The binder covers a largely hydrophobic surface of an SRPBCC family protein from Bacillaceae, where strands and helices present aromatic and aliphatic side chains alongside polar and charged ones.

Target sequence: MKKWKKEILINAPIEYVWQFFYGNLHKKKMIFPKVIDENIIKQTDQVVGSVITQTYQNGSLNEQYELTIKKYKDEQNYKSYQESFILNDRFRMTIEYELENQNEITTKFIYTSINKPKNILLSIFQLFGNSDVVDRFMSRTKETIETAYKNEEA

Starting minibinder, 70 residues long: MSEILFSILFSGYSEEEQEEIRELMRELASEDDDDYIAIYLFVMGAKNLEEVKEEIKKAVSTKRFLMDPI

The predicted pose of the binder on its target:
Amino acid sequence: MKKWKKEILINAPIEYVWQFFYGNLHKKKMIFPKVIDENIIKQTDQVVGSVITQTYQNGSLNEQYELTIKKYKDEQNYKSYQESFILNDRFRMTIEYELENQNEITTKFIYTSINKPKNILLSIFQLFGNSDVVDRFMSRTKETIETAYKNEEA
Amino acid sequence: MSEILFSILFSGYSEEEQEEIRELMRELASEDDDDYIAIYLFVMGAKNLEEVKEEIKKAVSTKRFLMDPI
Repeated sequence: MKKWKKEILINAPIEYVWQFFYGNLHKKKMIFPKVIDENIIKQTDQVVGSVITQTYQNGSLNEQYELTIKKYKDEQNYKSYQESFILNDRFRMTIEYELENQNEITTKFIYTSINKPKNILLSIFQLFGNSDVVDRFMSRTKETIETAYKNEEA
Repeated sequence: MSEILFSILFSGYSEEEQEEIRELMRELASEDDDDYIAIYLFVMGAKNLEEVKEEIKKAVSTKRFLMDPI
């Protein structure tokens, strides 16, 4: 099992930042450019237990993944969204996005990723992972959202 | 080193079948040893040529996803 947890400050209000993680596919694609399309398969009243499919550009491969929403919270000062899927029958992938209000113009973004191999031999795949990938993602997300926010303010 | 593992896994297939496997590996995998390691880990349980080809695709997909999921 491999777990990453990283956080970064985004200079934008929490309600604006949240649009990039839930409810707006156009904005979601700005921070997740490999996501080509998204369709709702099952929608629950509480959001938790909802199922979506994503079409994902994985290099030269176009692949579909079925994601189940495990956690969802949309509060004034705290928002969260956790999704889980099975990667090629080999890994359970769990990804959580959390937003904490810092002040009227600053949001803390917390990213958590957990990769569980289905058998112990697959743990060698942890050697393929690069810790810098998460850092680059966090920085690009910050820059993308802040740039978009400033352009909308102008 | 990858030729030793290839022989262990696929010597039971015909020469024509082995060439099909090599062509698929060349098409999907880079020249990188990491792709070959992923492939071999996935194909160890495959029972026929069709399963081997499917597992090669899954191995490359999994490795690429884990290296650059975003």

Nothing here comes from an experiment: the structures and all changes in binding are a model's predictions. Each variant is made from, and compared with, the best design so far, called the incumbent.

Problem: The binder's Asp34 rests against target Phe128, its Arg64 hydrogen-bonds to target Ser60, and its Phe65 nestles among target Tyr56, Tyr65, Phe85, Leu87 and Met93. What follows from mutating aspartate 34 to asparagine in helix 3, with arginine 64 to threonine and phenylalanine 65 to isoleucine in helix 4?

Solution: A large predicted loss follows, and the starting design stays. The variant cannot be placed reliably on the target, and no single mutation can be blamed.

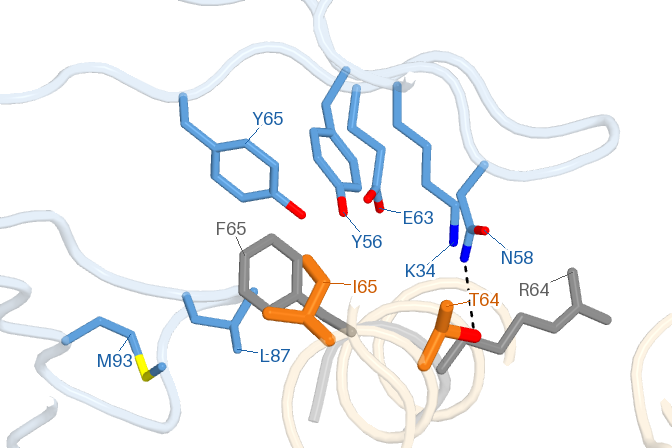
Arginine 64 to threonine and phenylalanine 65 to isoleucine, with old side chains gray, new ones orange, and target residues including Tyr56, Tyr65 and Leu87 blue. Dashes in these pictures mark polar contacts in a single prediction; the text counts only contacts that most of the models share.

Problem: What does phenylalanine 65 to isoleucine do alone, in that same hydrophobic cluster?

Solution: It is predicted to weaken binding, though less than the triple mutation. Of the ring's partners, isoleucine keeps only target Tyr65 and Leu87, suggesting that it is too small for the space.

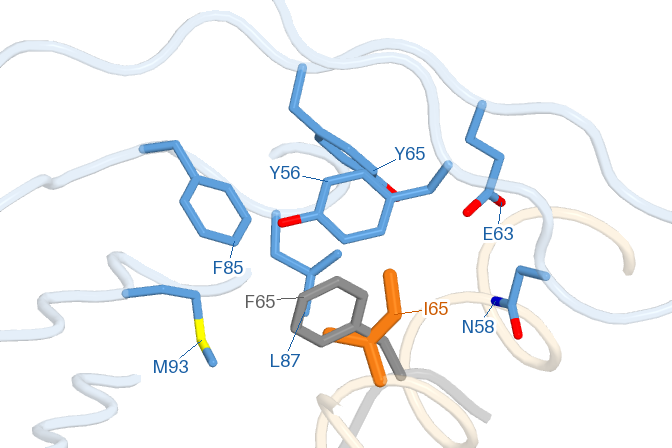
Phenylalanine 65 to isoleucine, with target Tyr56, Tyr65, Phe85, Leu87 and Met93.

Problem: In binder helix 4, Glu55 forms a salt bridge with target Arg90. How does glutamate 55 to threonine fare?

Solution: This variant is predicted to bind far more weakly and is dropped. No dependable bound structure emerges, but threonine may be too short to reach the arginine, and its branched side chain suits helices poorly.

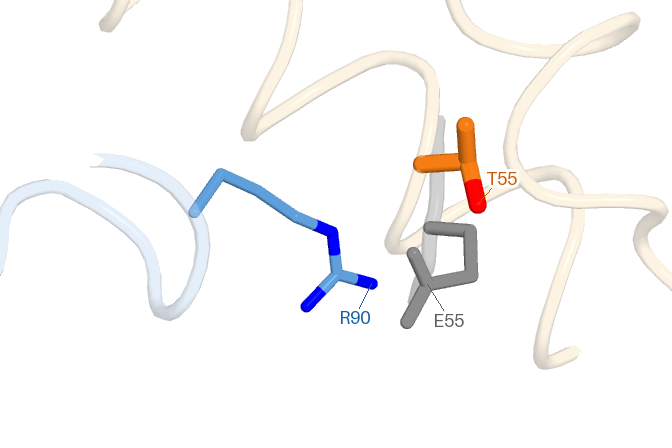
Glutamate 55 to threonine, with target Arg90.

Problem: The binder's Leu66, in helix 4, touches target Leu87, Phe91, Met93 and Phe125. What comes of leucine 66 to phenylalanine?

Solution: A predicted gain makes this variant the incumbent. The ring gives up target Leu87, keeps the other partners and reaches target Asn115 and Gln126, while binder Leu28 now meets target Leu61. A larger, flat side chain probably fills this aromatic patch better.

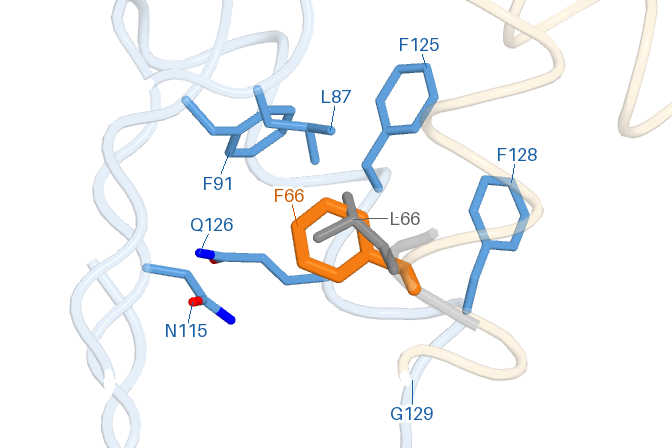
Leucine 66 to phenylalanine, with target Phe91, Asn115, Phe125 and Gln126.

Problem: Binder Phe65 now lies against target Tyr56, Phe85, Leu87 and Met93. What is the effect of phenylalanine 65 to tyrosine?

Solution: Predicted binding is about the same, so phenylalanine stays. Tyrosine touches the same residues, which suggests that the ring does the work and the hydroxyl adds little.

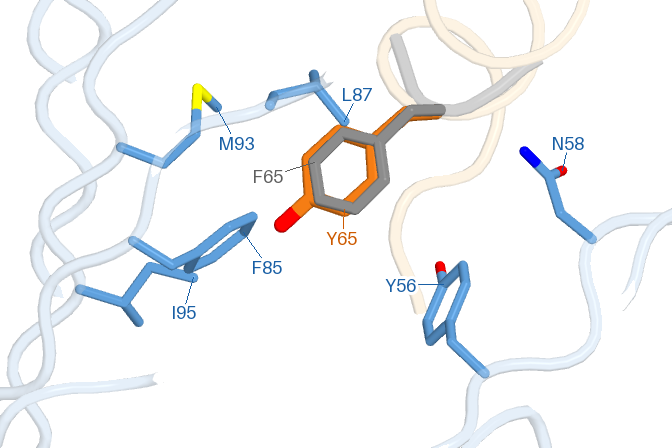
Phenylalanine 65 to tyrosine, with target Tyr56, Phe85, Leu87 and Met93.

Problem: From binder helix 4, Ser61 hydrogen-bonds with target Asn58, Glu63 and Asn88. How does serine 61 to asparagine compare?

Solution: The mutation is expected to hurt and is set aside. Asparagine bonds to target Tyr65 and Asn88, but loses Asn58 and merely leans on Glu63. Its extra length probably fits this polar network less well.

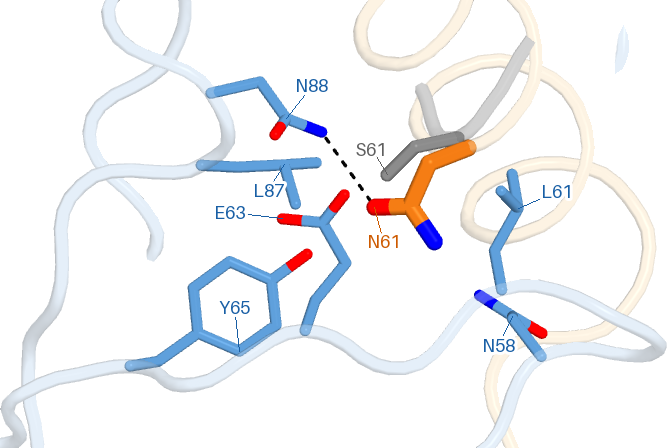
Serine 61 to asparagine, with target Asn58, Glu63, Tyr65 and Asn88.

Problem: Binder Glu55 still pairs with target Arg90. What happens when glutamate 55 to glutamine removes its charge?

Solution: The prediction hardly moves, and the incumbent stands. A hydrogen bond to the arginine replaces the salt bridge, so reach and polarity seem to matter more than charge.

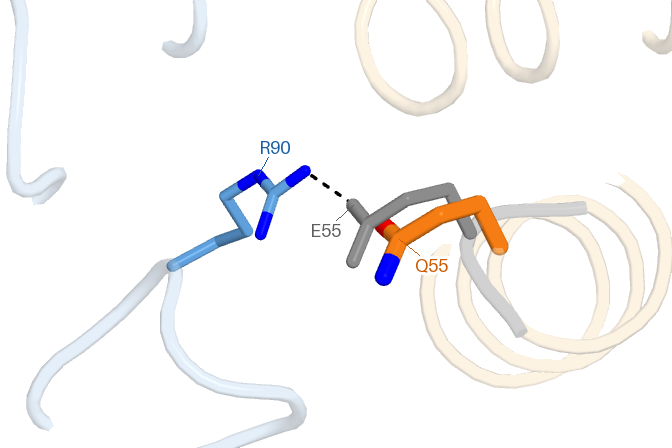
Glutamate 55 to glutamine, with target Arg90.

Problem: Ala38, in binder helix 3, touches target Phe125. What does alanine 38 to leucine do?

Solution: It is predicted to be neutral and is not kept. Leucine also reaches target Phe128, but binder Leu41 loses touch with target Phe125, and the two effects may cancel.

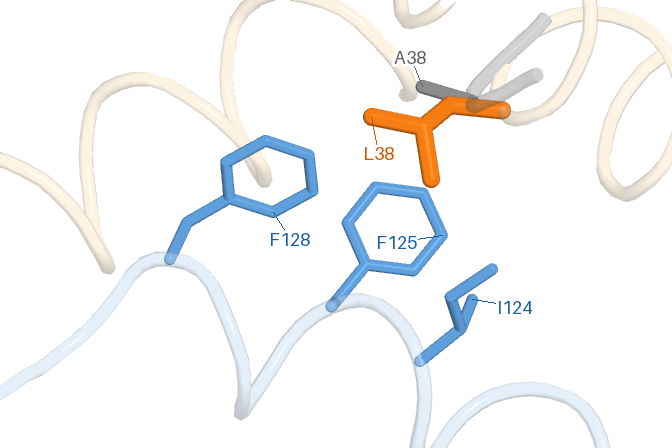
Alanine 38 to leucine, with target Ile124, Phe125 and Phe128.

Problem: Tyr36 and Met44, in binder helix 3, have no consistent partners, while Pro69, in the binder's terminal loop, touches target Val133 and makes a backbone hydrogen bond with target Tyr56. What results from combining tyrosine 36 to phenylalanine, methionine 44 to asparagine and proline 69 to aspartate?

Solution: The variant is predicted to bind more tightly, and all three mutations pass into the incumbent. Phe36 meets target Phe125 and Phe128, Asn44 hydrogen-bonds to target Arg90, and Asp69 forms a salt bridge with target Arg136 and a backbone hydrogen bond with target Lys34. Helix 3 appears to present a different face, as binder Ile39 and Tyr40 gain contacts while Asp34, Ala38 and Leu41 lose theirs. This comparison cannot divide the credit.

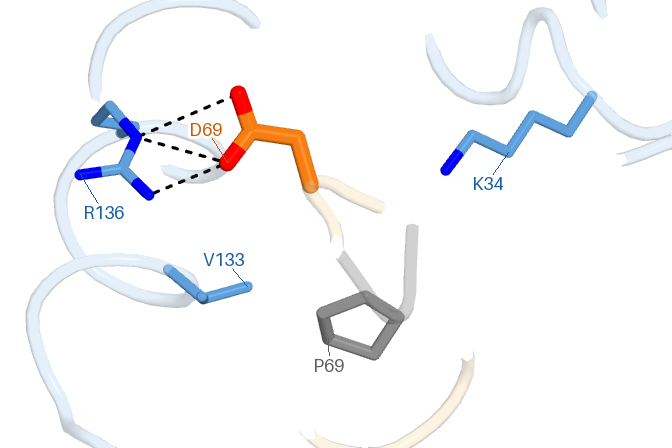
Proline 69 to aspartate, with the old binder overlaid on the new pose beside target Lys34, Val133 and Arg136.

Problem: The binder's last residue, Ile70, touches target Phe32, Val133 and Phe137 and has a backbone hydrogen bond with target Arg140. How does isoleucine 70 to proline fare?

Solution: It brings a predicted loss, so isoleucine stays. Proline retains only target Phe32 and Phe137, and binder Asp69 switches from target Arg136 to Arg140. The rigid ring may keep the tail from settling.

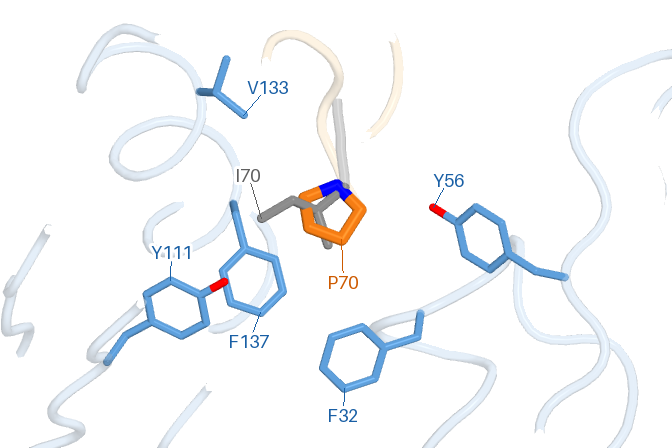
Isoleucine 70 to proline, with target Phe32, Val133 and Phe137.

Problem: Binder Ser61 now hydrogen-bonds to target Glu63, Tyr65 and Asn88. What about serine 61 to tyrosine?

Solution: The predicted loss is large, and serine remains. No trustworthy placement is found, plausibly because a bulky ring cannot fit where serine does.

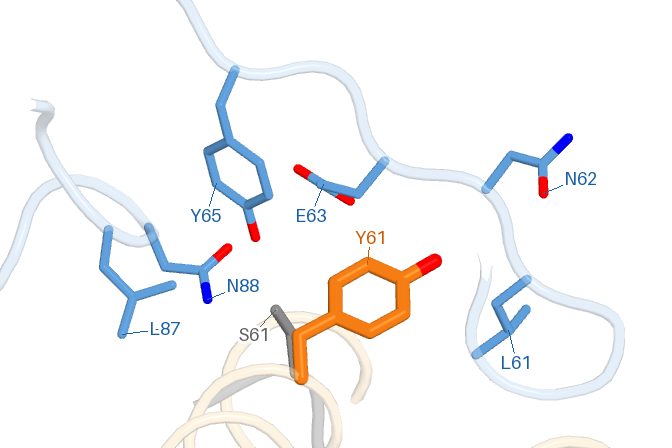
Serine 61 to tyrosine, with target Glu63, Tyr65 and Asn88.

Problem: Val43, in binder helix 3, sits against target Leu121 and Phe125. What follows from valine 43 to isoleucine?

Solution: Expected binding is essentially unchanged, leaving valine in place. Isoleucine adds target Leu122, perhaps offset by lost packing of binder Tyr40 with target Arg90 and binder Val60 with target Leu61.

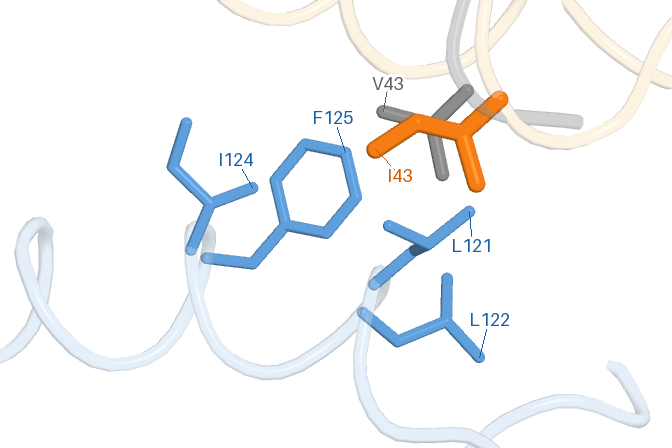
Valine 43 to isoleucine, with target Leu121, Leu122 and Phe125.

Problem: Thr62, in binder helix 4, hydrogen-bonds to target Asn88 and touches target Phe91. What does threonine 62 to alanine do?

Solution: The variant is predicted to bind more weakly and is discarded. Alanine only grazes target Leu87 and Asn88, and the salt bridge from binder Lys58 to target Asp89 disappears. Threonine probably suits this boundary by offering both a hydroxyl and a methyl group.

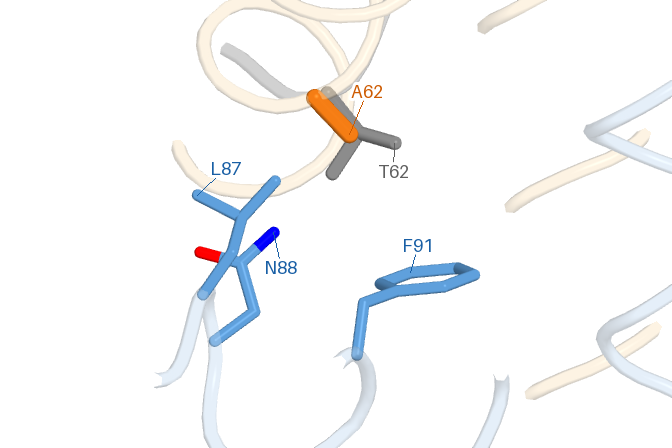
Threonine 62 to alanine, with target Leu87, Asn88 and Phe91.

Problem: Tyr40, in binder helix 3, lies against target Arg90 and Phe125 and hydrogen-bonds to the arginine. How does tyrosine 40 to tryptophan compare?

Solution: The mutation is expected to help and joins the incumbent. Tryptophan loses the hydrogen bond but keeps both neighbours and adds target Phe91. Its broader ring likely buries enough surface to repay that loss.

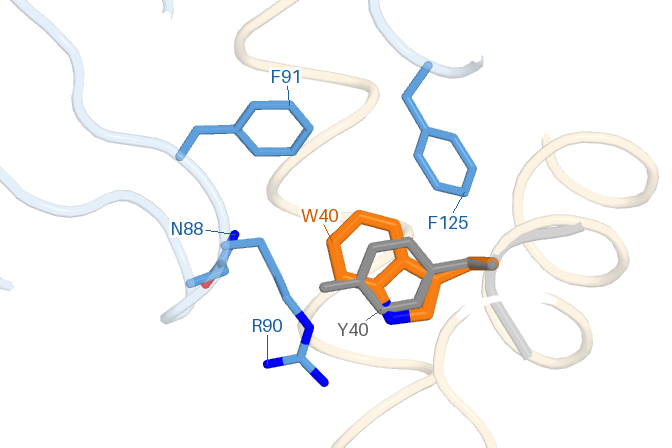
Tyrosine 40 to tryptophan, with target Arg90, Phe91 and Phe125.

Problem: Binder Asp69 keeps its links to target Lys34 and Arg136. What happens on returning aspartate 69 to proline?

Solution: Weaker binding is predicted, so aspartate stays. Proline trades those links for contact with target Val133 and Phe137, while binder Ile70 loses target Val133 and Arg140. Aspartate thus appears to contribute in its own right, perhaps by positioning the tail.

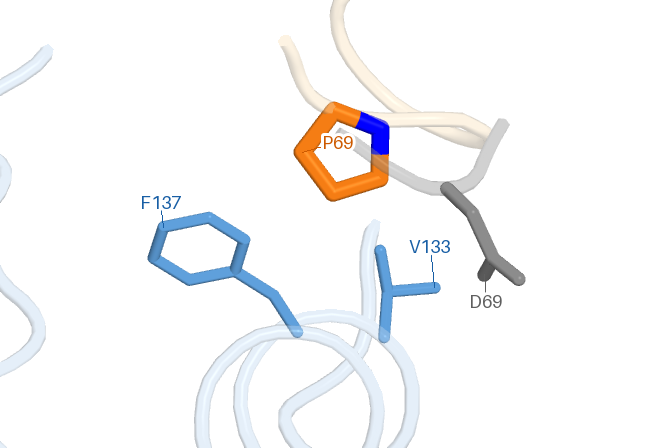
Aspartate 69 to proline, with the old binder overlaid on the new pose beside target Val133 and Phe137.

Problem: With binder Glu55 still bridging to target Arg90, what is the effect of glutamate 55 to leucine?

Solution: The outcome is a predicted loss, and glutamate is retained. Leucine scarcely brushes the arginine and cannot hydrogen-bond to it, which may explain why it fares worse than glutamine.

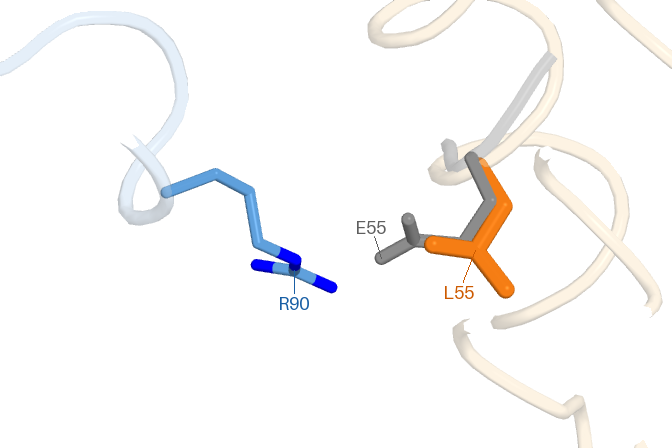
Glutamate 55 to leucine, with target Arg90.

The best design combines tyrosine 36 to phenylalanine, tyrosine 40 to tryptophan, methionine 44 to asparagine, leucine 66 to phenylalanine and proline 69 to aspartate. It shows a large predicted gain over the start, with a confidently modelled interface.

Final sequence: MSEILFSILFSGYSEEEQEEIRELMRELASEDDDDFIAIWLFVNGAKNLEEVKEEIKKAVSTKRFFMDDI

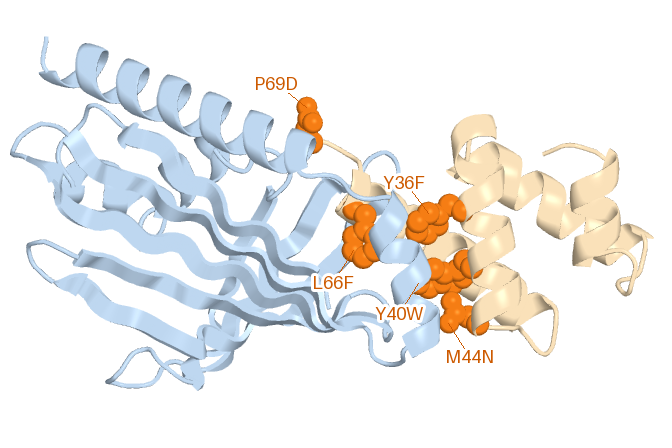
The whole final complex, with the target pale blue, the binder pale orange and side chains that differ from the start as orange spheres.

The predictions favor an aromatic core on the binder: Trp40 and Phe66 against target Phe91 and Phe125, and phenylalanine or tyrosine at position 65 against target Phe85 and Leu87. Binder Phe36 and Asn44 extend the interface, though neither is tested alone. Extra aliphatic bulk at binder positions 38 and 43 brings no predicted benefit.

Around that core, they favor a binder with a small serine at 61, threonine at 62, and a long polar side chain, glutamate or glutamine, at 55 facing target Arg90. In the tail, they favor Asp69 near target Arg136 and Ile70 against target Phe32, Val133 and Phe137. They argue against larger residues at binder position 61, alanine at 62, isoleucine at 65, threonine or leucine at 55, and proline at 69 or 70.